The target is a YdhG-like domain-containing protein from Aurantimicrobium.

Target sequence: MAENKTVPTTASVADFMNSIDHPCRKADALILLEMMKNSSGVEPAMWGPNIVGFGSFHYRYASGHEGDMPVISFSPRKAAMSVYGVYYPGFEARIAEIGPYKTGKWCLYLGSFKSLNLEKLQSALDWAWNGGIPIISSELSH

Starting antibody Fv, with the heavy and light chains each numbered sequentially: VH: QVQLVQSGAEVKKPGSSVKVSCKASGGTFSSSNLHWVRQAPGQGLEWIGRINLFYDETNYNQKFKGRATITADKSTSTAYMELSSLRSEDTAVYYCARFGYGSSTGGSYWGQGTLVTVSS VL: QIQLTQSPSSLSASVGDRVTITCSASSSFILIYWYQQKPGKAPKAWIYYTDYLVSGVPSRFSGSGSGTDYTLTISSLQPEDFATYYCQQREFYSVTFGGGTKVEIK

Co-folded model of the target and the binder:
Amino acid sequence: MAENKTVPTTASVADFMNSIDHPCRKADALILLEMMKNSSGVEPAMWGPNIVGFGSFHYRYASGHEGDMPVISFSPRKAAMSVYGVYYPGFEARIAEIGPYKTGKWCLYLGSFKSLNLEKLQSALDWAWNGGIPIISSELSH
Amino acid sequence: QVQLVQSGAEVKKPGSSVKVSCKASGGTFSSSNLHWVRQAPGQGLEWIGRINLFYDETNYNQKFKGRATITADKSTSTAYMELSSLRSEDTAVYYCARFGYGSSTGGSYWGQGTLVTVSS
Amino acid sequence: QIQLTQSPSSLSASVGDRVTITCSASSSFILIYWYQQKPGKAPKAWIYYTDYLVSGVPSRFSGSGSGTDYTLTISSLQPEDFATYYCQQREFYSVTFGGGTKVEIK
């Protein structure tokens, strides 16, 4: 059994949030932090140097590799806000009305929150928190 | 739509306790947080504490820690705030509230307020 | 615990005036929420996430701020804006309110 080294850290989420240089990304990151607290009801933790994560679940790949990951998380990047746990292939309807976006595998990329429907984003995060673990666990087994 | 309906006004003697109720209706009680805020006559808003209804976690303003107790009964969709060792300066309107994000899905909801008068 | 200091505590202005209320935080880079309260009523959410208007709030209201200094501005005061305004912060489930600003119309 291979051990994954990605775990939540004791690094300060507040210090990370204060360190964001991009003013618009910083403002949007504060909003997203609050939205994810509302969906989860738990305190965030740093997952590596740049990911703010909420909750934790254990996964196991079909290969036997295993580890932990947050249920929902985000990473403010220069080009976009990266949001994890909210987009899965085949579930595009859950994010369709949020506004402009791009996707990667299991990843949602958002621009300025001023261009988004924040109520729809909150609904997508609520759905992800309540229903995301079975979906991503299934995807990892294949 | 969610509404928060509070119990009626109370008159209490110093040294006693009061328990104010807050019943949610017209929506889900499963909101992650319910807050209690008070306002003494002619004064500003003062946060007392909150309860997370999924995890039964509470946080209190340090000023009220040891005197305030926030609980909930999920079967009746009702939250409670009990304040003990009452003094005259505890005379206030007590509100329950959910803090939200606008008018649509996360809008703020405030109860109608409960006047608690502490006098001999 | 983050402390919020509002100023002024009260003001008097004429219909049509531009009014600015400030809220200074003891910590930087937070989200500020604004409430309007009229006598005998519960507070109403007015501005959220520092500068987003609650639905139905007139466009003459705006919020702004960064660092430690945040404002609520009324571009052209109307008689119905006569109220007390409170700022609020919600960092990590520790809520504080500013002391309030009472707006009176001359």

Nothing here is measured at the bench; every structure and every effect on binding is a computed prediction.

## Trial 1: heavy S104T and light Y93S

Heavy S104, in CDR-H3, grazes target E119, while light Y93, in CDR-L3, rests against target E43. Mutating both is predicted to leave binding about the same, so the starting design remains the parent. The threonine hydrogen-bonds to target E119, while the serine keeps only faint contact with target E43. A gain and a loss may cancel, or neither may matter much.

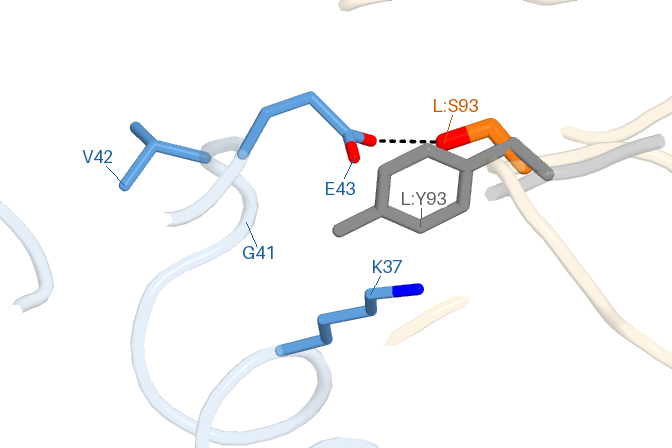
Light Y93S near target K37, G41, V42 and E43, with the old side chain gray, the new one orange and target residues blue. Each close-up shows one of several predicted models, with close polar atoms joined by dashes; the text goes by what most predictions agree on, which may be fewer bonds.

## Trial 2: heavy F54R

Heavy F54, in CDR-H2, has no consistent partner on the target. Arginine is predicted to boost binding, and this variant becomes the parent. The new residue hydrogen-bonds to target N130, probably because its long side chain ends in hydrogen-bond donors that a phenyl ring lacks.

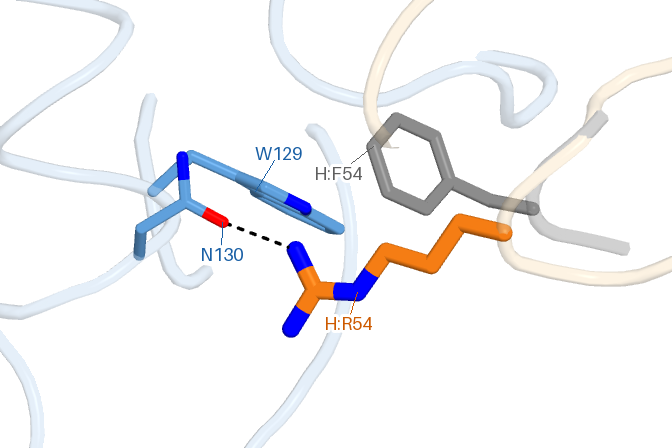
Heavy F54R beside target W129 and N130.

## Trial 3: light F29D

In CDR-L1, light F29 lies against target K26. The change to aspartate is predicted to be helpful and is carried forward. Light D29 keeps the contact and adds a salt bridge, suggesting that this lysine is better met by a negative charge than by a nonpolar ring.

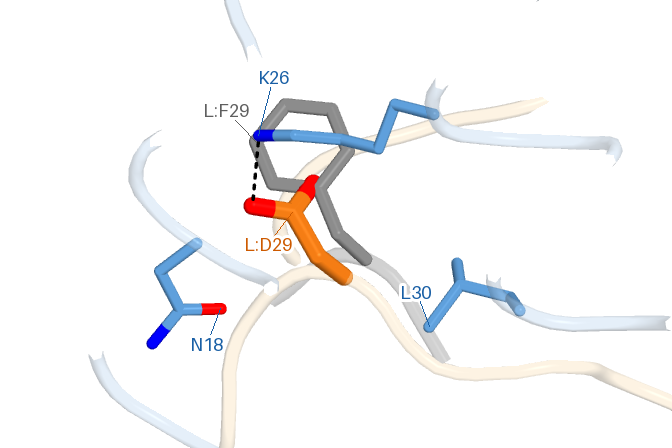
Light F29D with target N18, K26 and L30.

## Trial 4: light Y52F and Y93F

Each mutation removes a hydroxyl. Light Y52, in CDR-L2, sits against target I31, K114 and L118, and light Y93 touches target K37 in this parent. The pair is predicted to diminish binding and is dropped.

Both rings keep their partners, and light F93 also reaches target G41. Elsewhere, packing is lost between heavy Y55 and target S40, and between light D29 and target K26. A subtle shift in fit may be responsible, but neither mutation can be blamed alone.

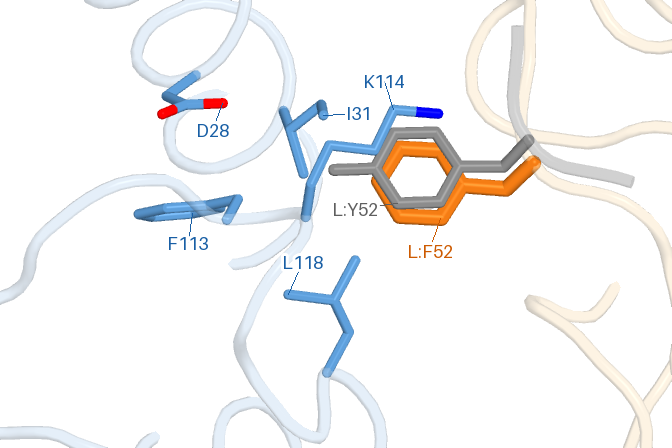
Light Y52F among target I31, F113, K114 and L118.

## Trial 5: heavy S32P and Y101F

Heavy S32, in CDR-H1, makes no lasting contact, while heavy Y101, in CDR-H3, leans on target E34 and N38. Together the mutations are predicted to boost binding, and both enter the parent.

The proline brushes target N38 and G41, and the phenylalanine settles against target L118, E119 and Q122. Losing the hydroxyl may suit the ring to the surface around that leucine, and proline may stiffen its loop, but their contributions cannot be separated.

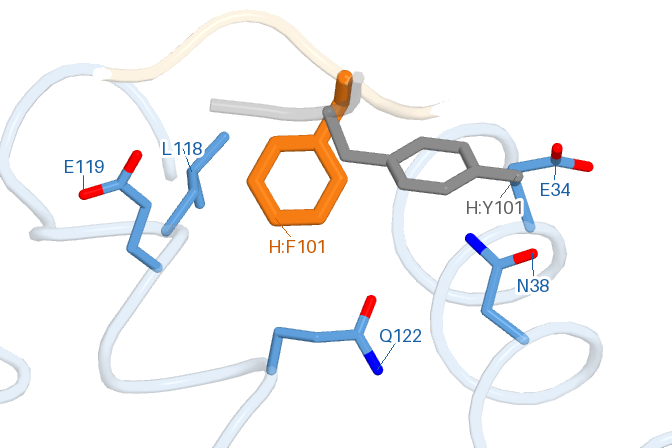
Heavy Y101F with target E34, N38, L118, E119 and Q122.

## Trial 6: light Y49N

Light Y49, in CDR-L2, spans the helical target residues I31, E34 and L118. Asparagine is predicted to be very harmful, so tyrosine stays. Light N49 reaches only target I31. Light Y52 and heavy F101 also lose packing, although heavy P32 and Y55 gain contacts. The large ring probably both covers hydrophobic surface and supports its neighbors.

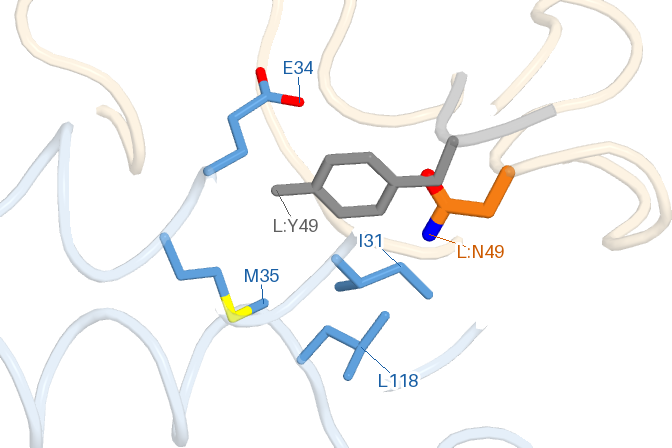
Light Y49N facing target I31, E34, M35 and L118.

## Trial 7: heavy R54Y

In the current parent, heavy R54 hydrogen-bonds to the backbone of target S39 and S40. Tyrosine is predicted to diminish binding sharply and is not kept. Like the original phenylalanine, it finds no stable contact, and a new bond from light Y93 to the backbone of target K37 does not compensate. A rigid ring apparently cannot place a donor where flexible arginine can.

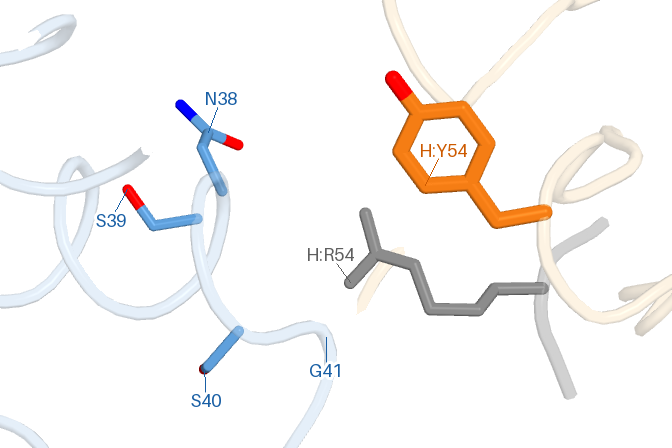
Heavy R54Y near target N38, S39, S40 and G41.

## Trial 8: light D51Y

Light D51, in CDR-L2, forms a salt bridge with target K114. This mutation is predicted to be strongly harmful, and the parent stands. The tyrosine gives up the lysine and touches target A27 instead, likely a poor exchange for a charge pair.

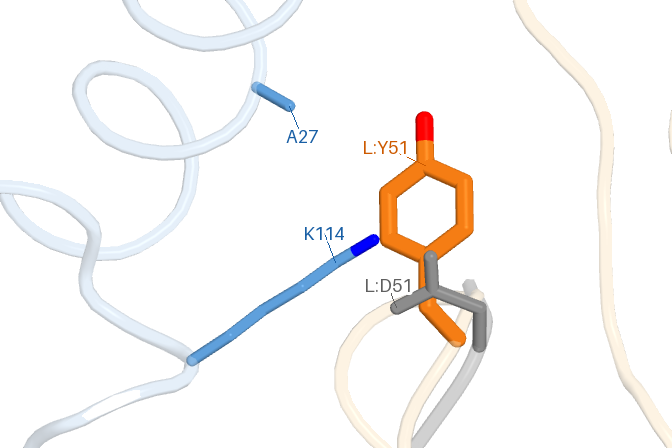
Light D51Y with target A27 and K114.

## Trial 9: light D29N and D51T

Light D29 and D51 form salt bridges with target K26 and K114, respectively. Neutralizing both is predicted to diminish binding greatly, so the aspartates remain. Light N29 hydrogen-bonds to target N18, and light T51 to target K114. Neutral hydrogen bonds seem unable to replace the charge pairs, though each mutation's share of the loss is unknown.

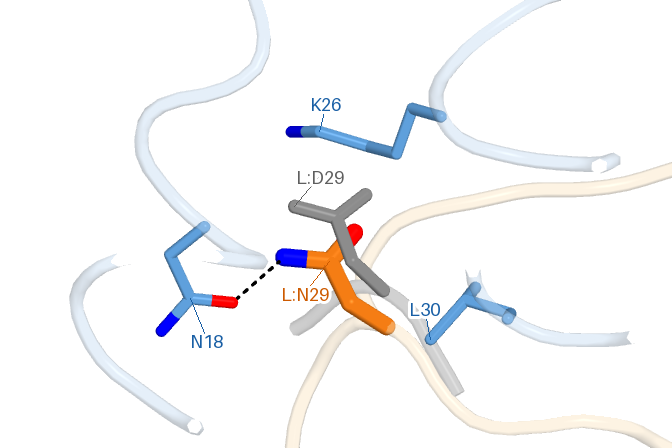
Light D29N alongside target N18, K26 and L30.

## Trial 10: light S28R

Light S28, in CDR-L1, only skims target N18. Arginine is predicted to be harmless but no improvement, and it is not adopted. It brings a positive charge close to target K26; the flexible side chain may have enough room to limit the repulsion.

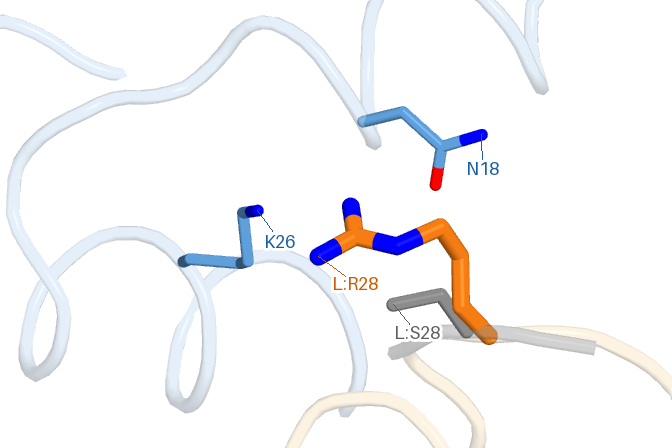
Light S28R near target N18 and K26.

## Trial 11: light Y93H

Light Y93 rests on target E43 in this parent. With histidine, predicted binding hardly changes, and the parent is retained. The smaller ring makes only marginal contact with that glutamate, which suggests that the tyrosine's packing contributes little.

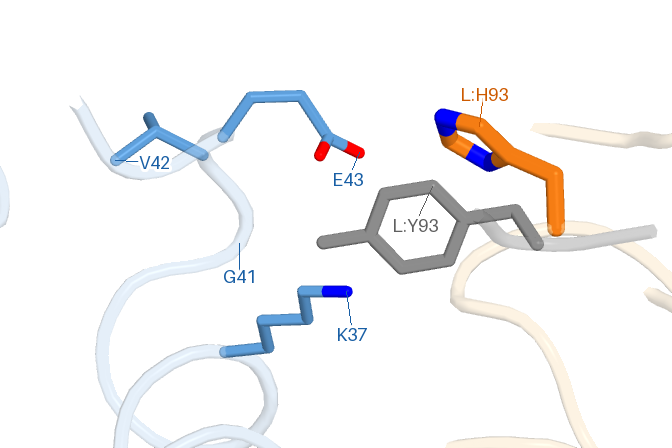
Light Y93H beside target K37, G41, V42 and E43.

## Trial 12: heavy N52D and light Y93S

Heavy N52, in CDR-H2, just reaches target G41, and light Y93 contacts target E43. The combination is predicted to be helpful and becomes the parent.

Heavy D52 still only grazes the glycine and light S93 has no regular partner, but heavy R54 gains a hydrogen bond to the backbone of target N38. The aspartate may help orient that nearby arginine, although neither mutation is tested alone.

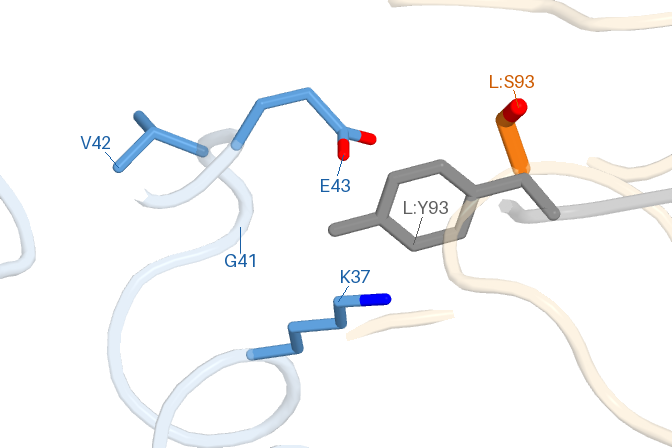
Light Y93S with target K37, G41, V42 and E43.

## Trial 13: heavy N33F

Heavy N33, in CDR-H1, has no persistent contact with the target. Phenylalanine here is predicted to diminish binding and is set aside. The ring brushes target N38, and light S93 gains a hydrogen bond to target E43. However, heavy Y55 loses its bond to the backbone of target S40 and its packing against target G41, so the added bulk may dislodge it.

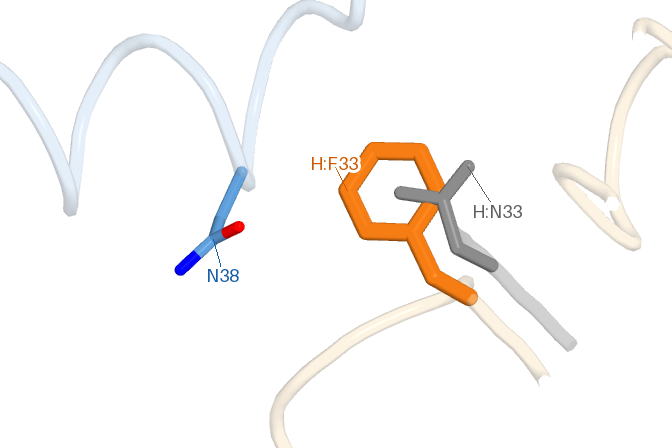
Heavy N33F next to target N38.

## Trial 14: heavy N33F and light S93Y

Neither heavy N33 nor light S93 steadily engages the target in the parent. Making both aromatic is predicted to be harmful, and neither mutation is kept.

Heavy F33 meets target N38 and G41, while light Y93 lies along target G41, V42 and E43 and hydrogen-bonds to their backbone. Yet heavy Y55 loses the same contacts as in trial 13, pointing to heavy N33F as the likely cause. New contacts need not repay the loss of a well-placed one.

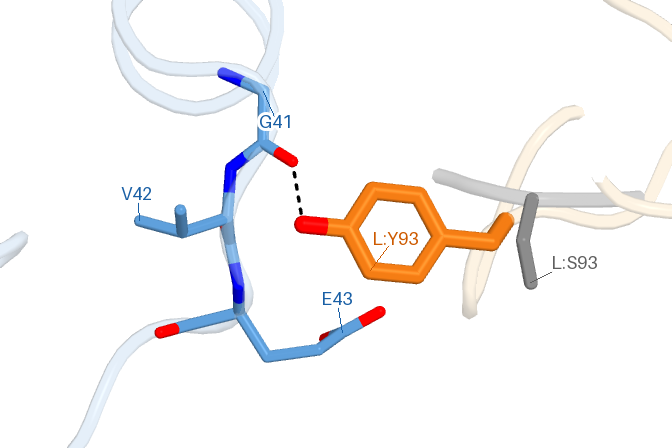
Light S93Y along target G41, V42 and E43.

## Trial 15: light Y52E

The ring of light Y52 covers target I31, K114 and L118. Glutamate is predicted to diminish binding severely, leaving the parent in place. The complex cannot be modelled reliably, so no new contacts can be assigned. Plausibly, a charge suits the two hydrophobic residues poorly, even with a lysine nearby.

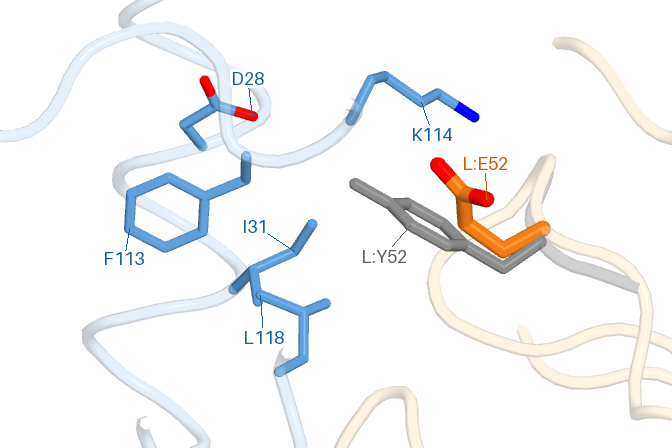
Light Y52E, laid onto the parent's pose, with target D28, I31, F113, K114 and L118.

## Trial 16: heavy R54L

Heavy R54 now bonds to the backbone of target N38 and S39. Leucine is predicted to be highly harmful, so arginine stays. The leucine holds no steady contact, and heavy Y55 loses its grip on target S40 and G41. As with both aromatic residues at this position, the missing feature is probably arginine's long polar reach.

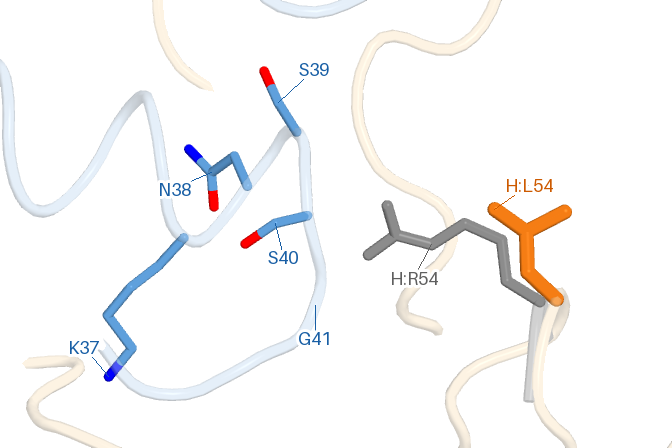
Heavy R54L near target K37 through G41.

## Trial 17: light S28Y

Light S28 makes glancing contact with target N18. Tyrosine is predicted to be neutral and is not carried forward. It touches that asparagine just as lightly, consistent with a tolerant position on the rim of the interface.

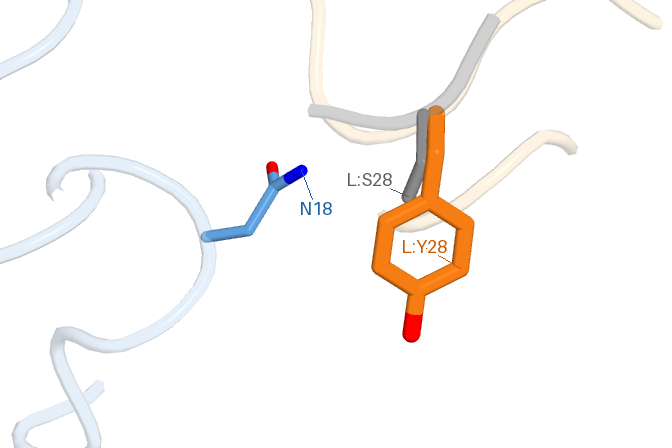
Light S28Y beside target N18.

## What the predictions favor

The best design is the parent from trial 12, which ranks far above the start in predicted binding. It carries heavy S32P, N52D, F54R and Y101F, with light F29D and Y93S.

Final sequence: VH: QVQLVQSGAEVKKPGSSVKVSCKASGGTFSSPNLHWVRQAPGQGLEWIGRIDLRYDETNYNQKFKGRATITADKSTSTAYMELSSLRSEDTAVYYCARFGFGSSTGGSYWGQGTLVTVSS VL: QIQLTQSPSSLSASVGDRVTITCSASSSDILIYWYQQKPGKAPKAWIYYTDYLVSGVPSRFSGSGSGTDYTLTISSLQPEDFATYYCQQREFSSVTFGGGTKVEIK

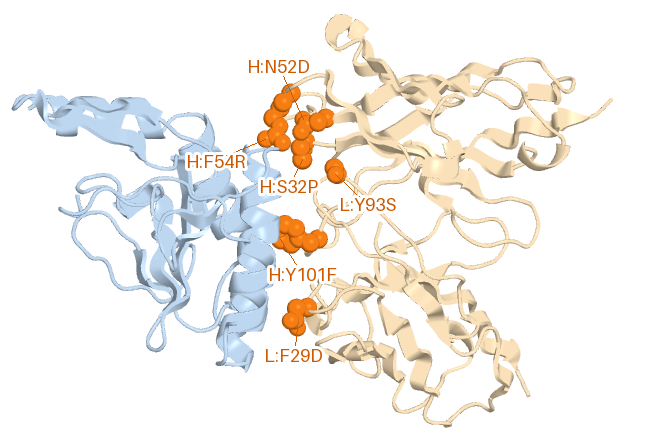
The final complex, with the target pale blue, the binder pale orange and side chains that differ from the start as orange spheres.

The predictions favor tyrosines at light 49 and 52 over the hydrophobic target residues I31 and L118, flanked by acidic side chains at light 29 and 51 that pair with target K26 and K114. Where a target helix gives way to a loop, at N38 through G41, they favor hydrogen bonds to the backbone from arginine at heavy 54 and tyrosine at heavy 55. Phenylalanine at heavy 101 fits against target L118, E119 and Q122, though its support, like that for heavy P32, heavy D52 and light S93, comes from paired mutations.

Light 28 and 93 appear to accept varied side chains. The changes to avoid, as modelled, are swapping the CDR-L2 rings for small polar or charged residues, removing the salt bridges, making heavy 54 aromatic or aliphatic, and adding a bulky ring at heavy 33.